# Reading a thioesterase minibinder, swap by swap

The starting design is a 63-residue minibinder that lays one strand along a strand of its target, a thioesterase from Pseudomonadota, while two helices rest on the nearby surface. All structures and binding effects described here are computed predictions, and none has been measured.

Target sequence: MTDNPSSSSAPVRDPSPQTGVIEGDIHRYALRVFYEDTDAGGVVYHANYLGWFERARSDLLDMLGVDQRGAIDAGLGLYAVAEANLRYLASARLGDAVVIDTWAETIGRVSATLRQVARRGSVRLCEATVKVGFISPEGRPRRQPEAWQRAFASLVPISAEAAPDLGAAANSSKSGVAAAVSQSGTAGREGQE

Starting binder: STREIVVKAPPPENPALVFFYDKVRVNVDIEKPEEDSEEDLEKLIEYIARKTLGATITVRLLG

Co-folded model of the target and the binder:
């Protein structure tokens, strides 16, 4: 008889945490609205969308191999929000399935500008432009690692139809608004410009 | 005009990060605001303040 080290059994599998998907140059992260996210009437608090966007960005970075915890631990730096513009368009409610679409708008040496849209099916709930900057442990702007800049660049849409416009919300949240916001950034210090 | 809230979040407790706090801007536009509880708006502002390094937070209620 074959020698049998202790025992043979099927591997035990824990459920995996949900992860997003990247299709082309768009990251999609799905979530479900739980009671914790809502008021007593089952309507999602505005703040919870920001948490959803942050989770989607974290999932995206993990999928791209951006080791944020390792960078912090090594004293290389961390990402911090330099600017955000949000537009709340419609409400989500208890039990809704929500998808966060994320893509890159511009990538600089110190910063990256991401677009994020929370949607229920084709209905846009909240739109965001989020500029993050890489900063040293002392809070000074610092150049992003080259590999991370390239990873972000993979999420810049190549064509106009790749940029999501999935909701019924006004198109005023698209390129026209972003251009106006970028002009206003000269009033303060942003990452490297 | 009368439906704009501006808040300057306090600086971060970590003195190494204080340099960054004067440069952070978060702008929020809320379309079709219901007569929201002050609680919802307070939660939004508190969340932004906690998650940023001392943002200037502007909330516009566009209803």

The binder's second strand and the start of the following loop, R25 through E31, form backbone hydrogen bonds with target A82, A84, L86 and Y88. From the first helix, A16, F19 and F20 reach target A82, I135, E138 and R140. The second helix covers target Y45, H46, A47 and L50 and makes polar contacts with target E54.

Each trial is compared with the parent sequence, the best design so far, and only swaps that improve on it are carried forward. Residues belong to the binder unless labelled as the target's.

## 1. N27L

N27L leaves predicted binding essentially unchanged. Leucine gives up this strand position's side-chain hydrogen bond to target N85 but keeps the backbone bonds to target A84 and L86. The side-chain bond appears dispensable, though with nothing gained, N27 stays.

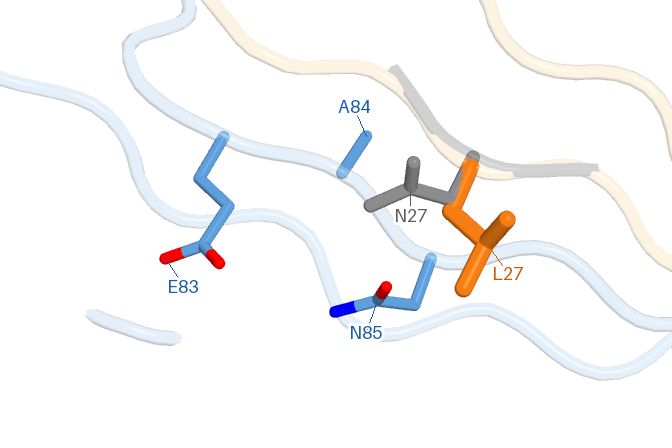
N27L, with the old side chain in gray, the new one in orange and target E83, A84 and N85 in blue. These views use one predicted model apiece and draw its polar contacts as dashes; the discussion ignores those that don't recur across predictions.

## 2. V28T

V28T brings a large predicted loss and is dropped. Valine sits in the pairing strand, against target L86 and Y88. Threonine has nearly the same shape but replaces a methyl with a hydroxyl, which is probably costly to bury on this hydrophobic patch. The variant cannot be placed reliably on the target, so its contacts are unknown.

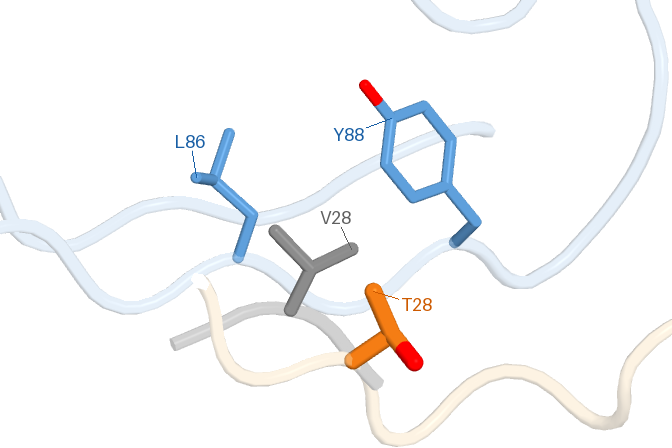
V28T laid onto the parent sequence's pose, beside target L86 and Y88.

## 3. D36I

With D36I, predicted affinity is higher. Aspartate in this loop only grazes target H46, whereas isoleucine settles against it, plausibly because a nonpolar side chain covers the ring better. The binder also shifts: E35 gains a hydrogen bond to target S91, and I30 leaves target H46. That rearrangement may contribute too. D36I joins the parent sequence.

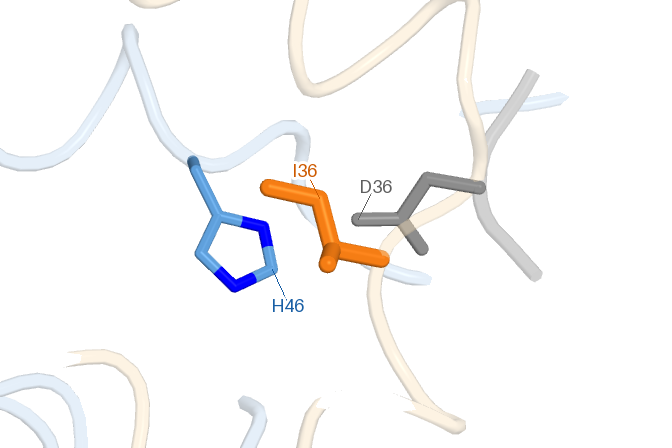
D36I next to target H46.

## 4. L17Y

L17Y makes no real difference to predicted affinity. On the first helix, leucine brushes target I135, E138 and G139. The larger tyrosine rests more fully on target I135 and G139, and the pose shifts. The closer fit brings no net benefit, and the parent sequence keeps L17.

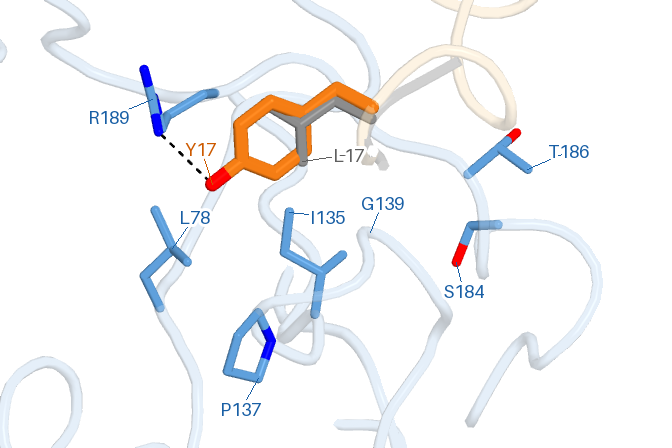
L17Y among target residues including L78, I135, P137 and G139.

## 5. F19E

Predicted binding is stronger with F19E. Phenylalanine on the first helix lies against target R140, while glutamate has no lasting target contact. Elsewhere, V24 comes to rest on target A82 as R25 loses its backbone bond to that residue. A negative charge may suit the arginine's neighborhood, but no salt bridge appears, and the contacts leave the gain largely unexplained. F19E is carried forward.

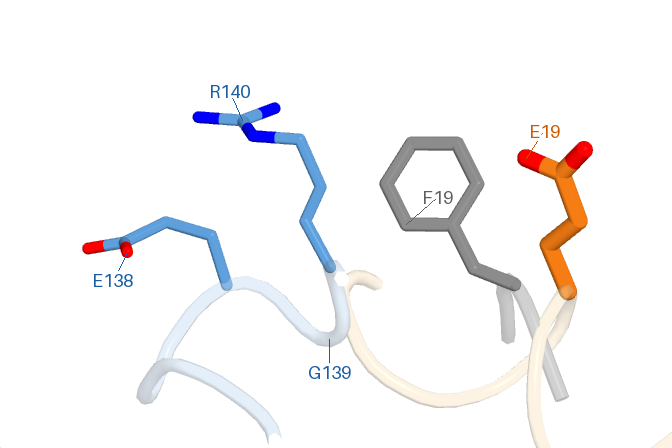
F19E with target E138, G139 and R140.

## 6. A49M

After A49M, predicted binding is about the same. Neither side chain engages the target from this second-helix position, so the added bulk seems to have nothing to cover. F20 slips off target V81 and L44 off target Y88 without evident cost. A49 remains.

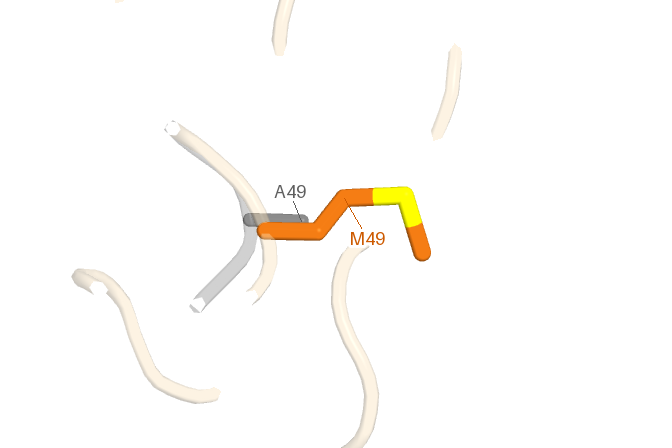
A49M, with no target residue near enough to draw.

## 7. L17Y+T52V+L53P

Together, L17Y+T52V+L53P give a predicted gain. Y17 again turns a glancing contact into packing against target I135 and G139. In the loop after the second helix, V52 just reaches target V181, where threonine had no stable contact. Position 53 stays off the target, though proline could stiffen the loop.

No single swap can take the credit: L17Y was neutral alone, before F19E was present, and the other two are not isolated. All three enter the parent sequence.

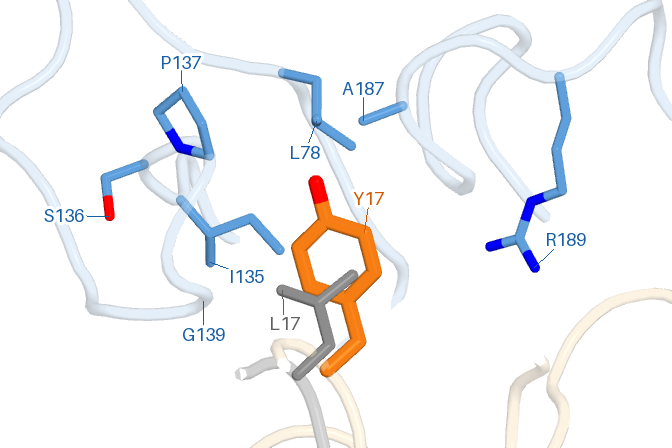
L17Y from this combination, with target residues including I135, S136, P137 and G139.

## 8. V52S

Predicted affinity holds steady with V52S. The small, polar serine loses valine's light touch on target V181, and L44 comes away from target Y88. This suggests that a hydrophobic side chain at loop position 52 adds little. The parent sequence retains V52.

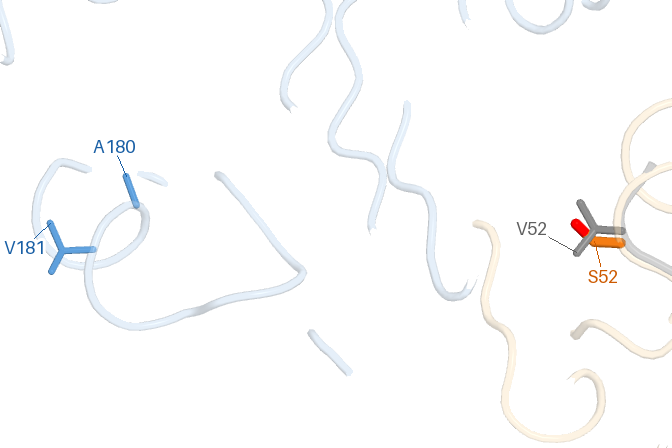
V52S near target A180 and V181.

## 9. I36L

I36L yields neither a predicted gain nor a loss. Leucine covers target H46 as isoleucine does, so either nonpolar shape seems to serve. E39 picks up packing and a hydrogen bond with target Y45, while L44 loses target Y88. These changes may offset each other or simply matter little. I36 stays.

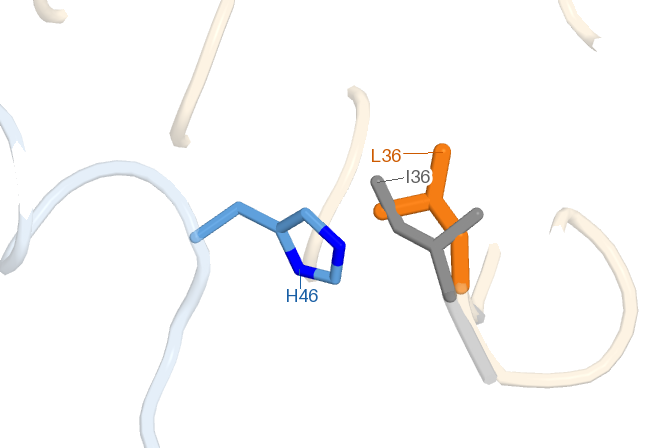
I36L beside target H46.

## 10. Y21N+K32I+K43W

Predicted binding is weaker with Y21N+K32I+K43W, and the set is discarded. On the first helix, N21 loses tyrosine's faint contact with target A80 and V81, although V24 now meets target V81. Loop position 32 skims target Y88, L89 and A90 both before and after. On the second helix, K43 lies against target Y45, whereas W43 only grazes target A47.

Losing the lysine's long chain from that aromatic ring is a plausible cause, but the three swaps cannot be separated.

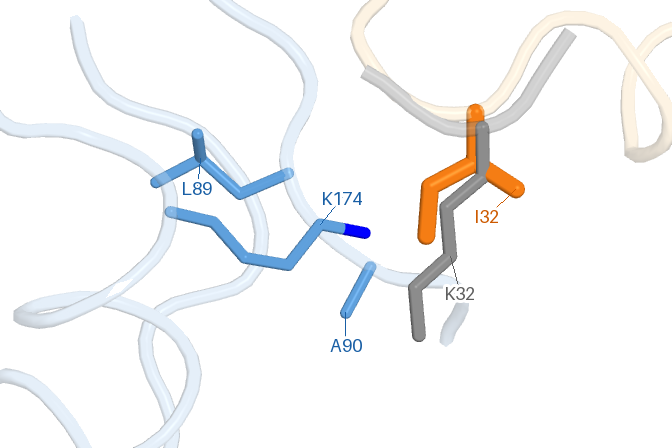
K32I with target L89, A90 and K174.

## 11. D29E

D29E has no appreciable effect on predicted binding. Glutamate keeps the charge and adds a methylene, and this strand position still bonds through its backbone to target L86 and Y88 and leans on target R87. The longer reach finds no new partner, and D29 is kept.

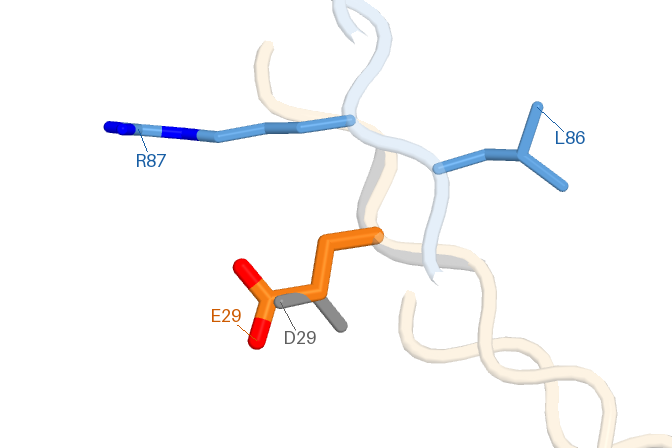
D29E alongside target L86 and R87.

## 12. D29T

With D29T, predicted affinity stays level. Threonine preserves the same backbone bonds and the contact with target R87 despite being uncharged. An acid therefore seems unnecessary here, even beside an arginine. The parent sequence is unchanged.

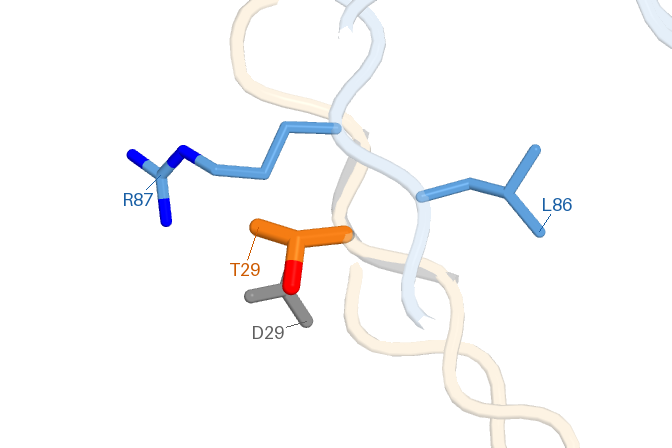
D29T alongside target L86 and R87.

## 13. R50V

R50V leaves predicted binding where it was. Neither arginine nor valine makes a persistent target contact from this spot on the second helix, which probably explains why a marked change in size and charge matters so little. R50 remains.

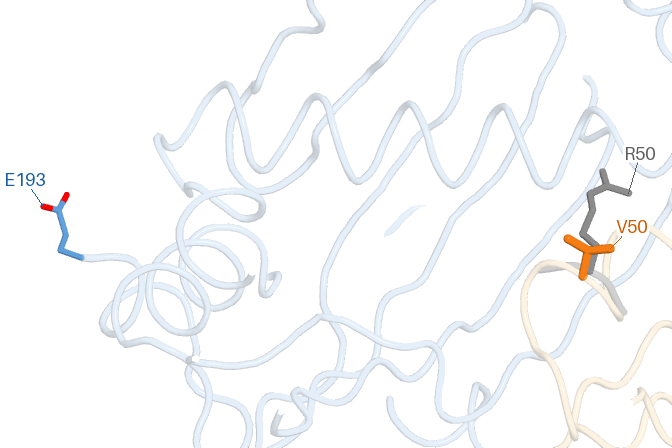
R50V with target E193.

## 14. V18A

For V18A, predicted affinity is much the same. This first-helix position has no regular partner on the target before or after, so trimming the side chain apparently takes nothing from the interface. The swap is not kept.

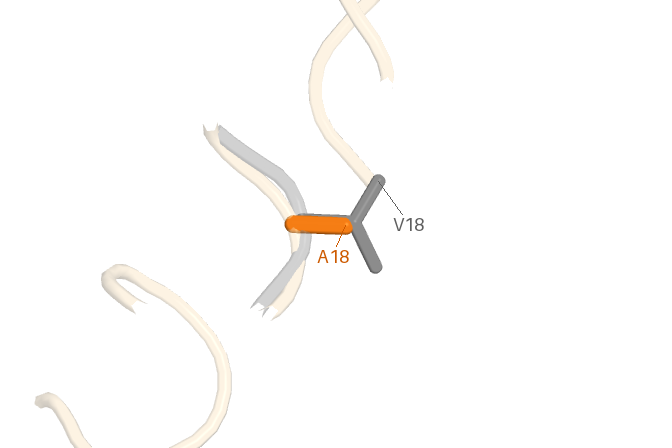
V18A, with no target residue close enough to show.

## 15. E31V

E31V produces no clear change in predicted binding. Just past the strand, glutamate forms a salt bridge with target R87. Valine cannot, but it retains the backbone bond to target Y88 and the packing against target R87, Y88 and L89. Either the bridge is worth little, as is common for charge pairs exposed to water, or valine's nonpolar surface compensates. E31 stays.

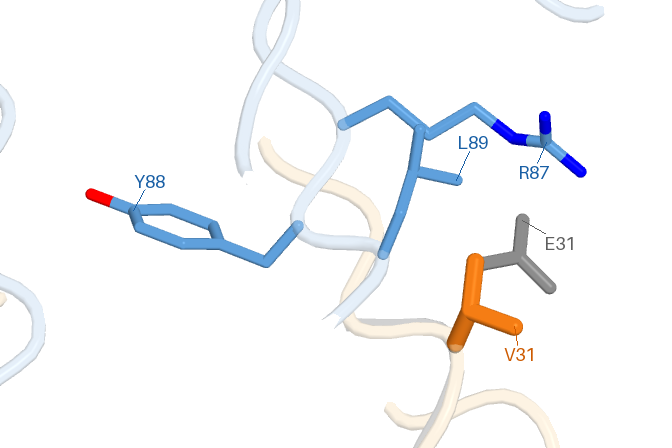
E31V beside target R87, Y88 and L89.

## 16. D29Y

Predicted affinity is about even after D29Y. Tyrosine rests on target R87 and maintains the backbone bonds to target L86 and Y88. With acidic, small polar and aromatic residues all faring alike, position 29 seems to contribute mainly through its backbone. The parent sequence keeps aspartate.

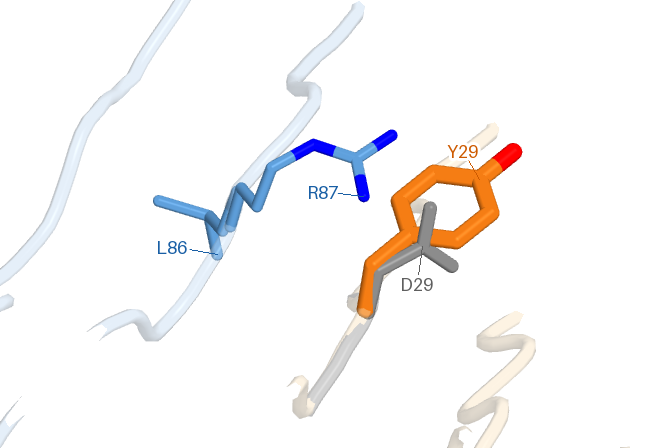
D29Y alongside target L86 and R87.

## 17. R25E+E31Y+K32N

R25E+E31Y+K32N roughly matches the parent sequence in predicted binding. The charge reversal at strand position 25 preserves its backbone bond to target A84. Y31 keeps the backbone bond to target Y88 and still lies against target R87 and L89, but loses the salt bridge and the packing on target Y88.

N32 sits against target L89, which lysine only brushed, and D29 loses its contact with target R87. Opposing effects could be cancelling, though the result also fits a backbone pairing that tolerates varied side chains. None of the three is adopted.

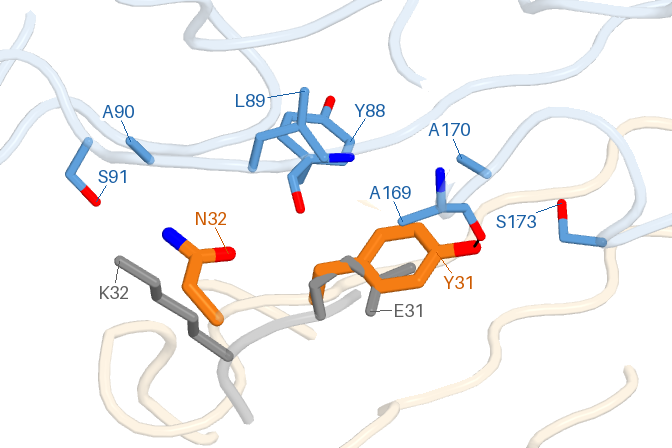
E31Y and K32N with target residues including Y88, L89, A90 and S91.

## 18. E35D

E35D is neutral for predicted affinity. The shorter acid still reaches from its loop to hydrogen-bond with target S91, so either length appears adequate. E35 is retained.

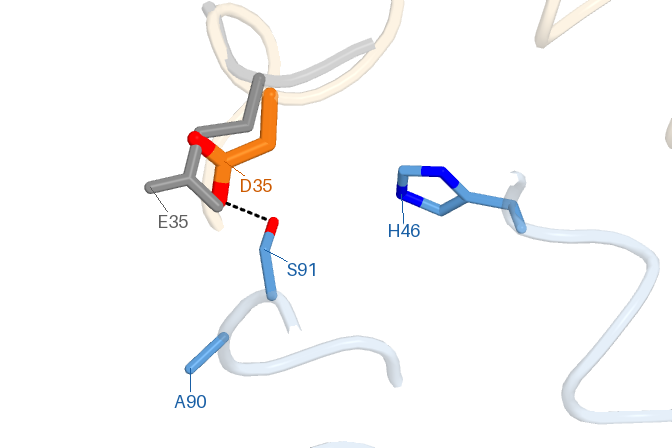
E35D with target H46, A90 and S91.

## The best design in the series

The top-ranked variant comes from trial 7 and carries L17Y+F19E+D36I+T52V+L53P. Its predicted binding is far stronger than the starting design's, and its interface is modelled with confidence.

Final binder: STREIVVKAPPPENPAYVEFYDKVRVNVDIEKPEEISEEDLEKLIEYIARKVPGATITVRLLG

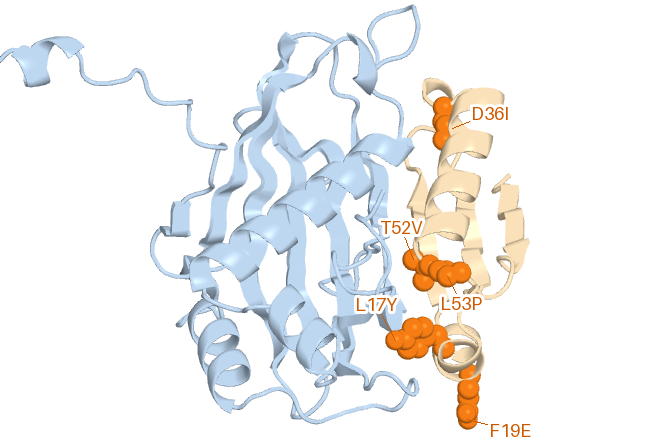
The final complex, with the target in pale blue, the binder in pale orange and side chains that differ from the start as orange spheres.

## What this target wants from a binder

The predictions favor a strand whose backbone pairs with target A84, L86 and Y88, with nonpolar side chains at 26, 28 and 30 lying over those residues. Position 28 gives the clearest warning: avoid adding polarity there, since even a near match for valine's shape brings a large predicted loss.

They also favor a nonpolar residue at 36, either isoleucine or leucine, against target H46, and glutamate over phenylalanine at 19. Y17, V52 and P53 are supported only as a group.

The helices supply much of the remaining modelled interface. Aromatic F20 covers target A80, V81, A82 and I135. L44, Y47 and I48 gather around target L50, D40 hydrogen-bonds to target H46, and K43 lies on target Y45. None was swapped alone, so the case for keeping their chemistry rests mainly on contacts, though Y21N+K32I+K43W lowers predicted affinity and is best avoided.

Positions 27, 29 and 31 accept the side chains tried while their backbone bonds persist, and 35 takes either acid. The swaps at 18, 49 and 50, away from the target, change little. The predictions leave room for variety at these sites, provided the strand pairing and the nonpolar contacts beside it stay intact.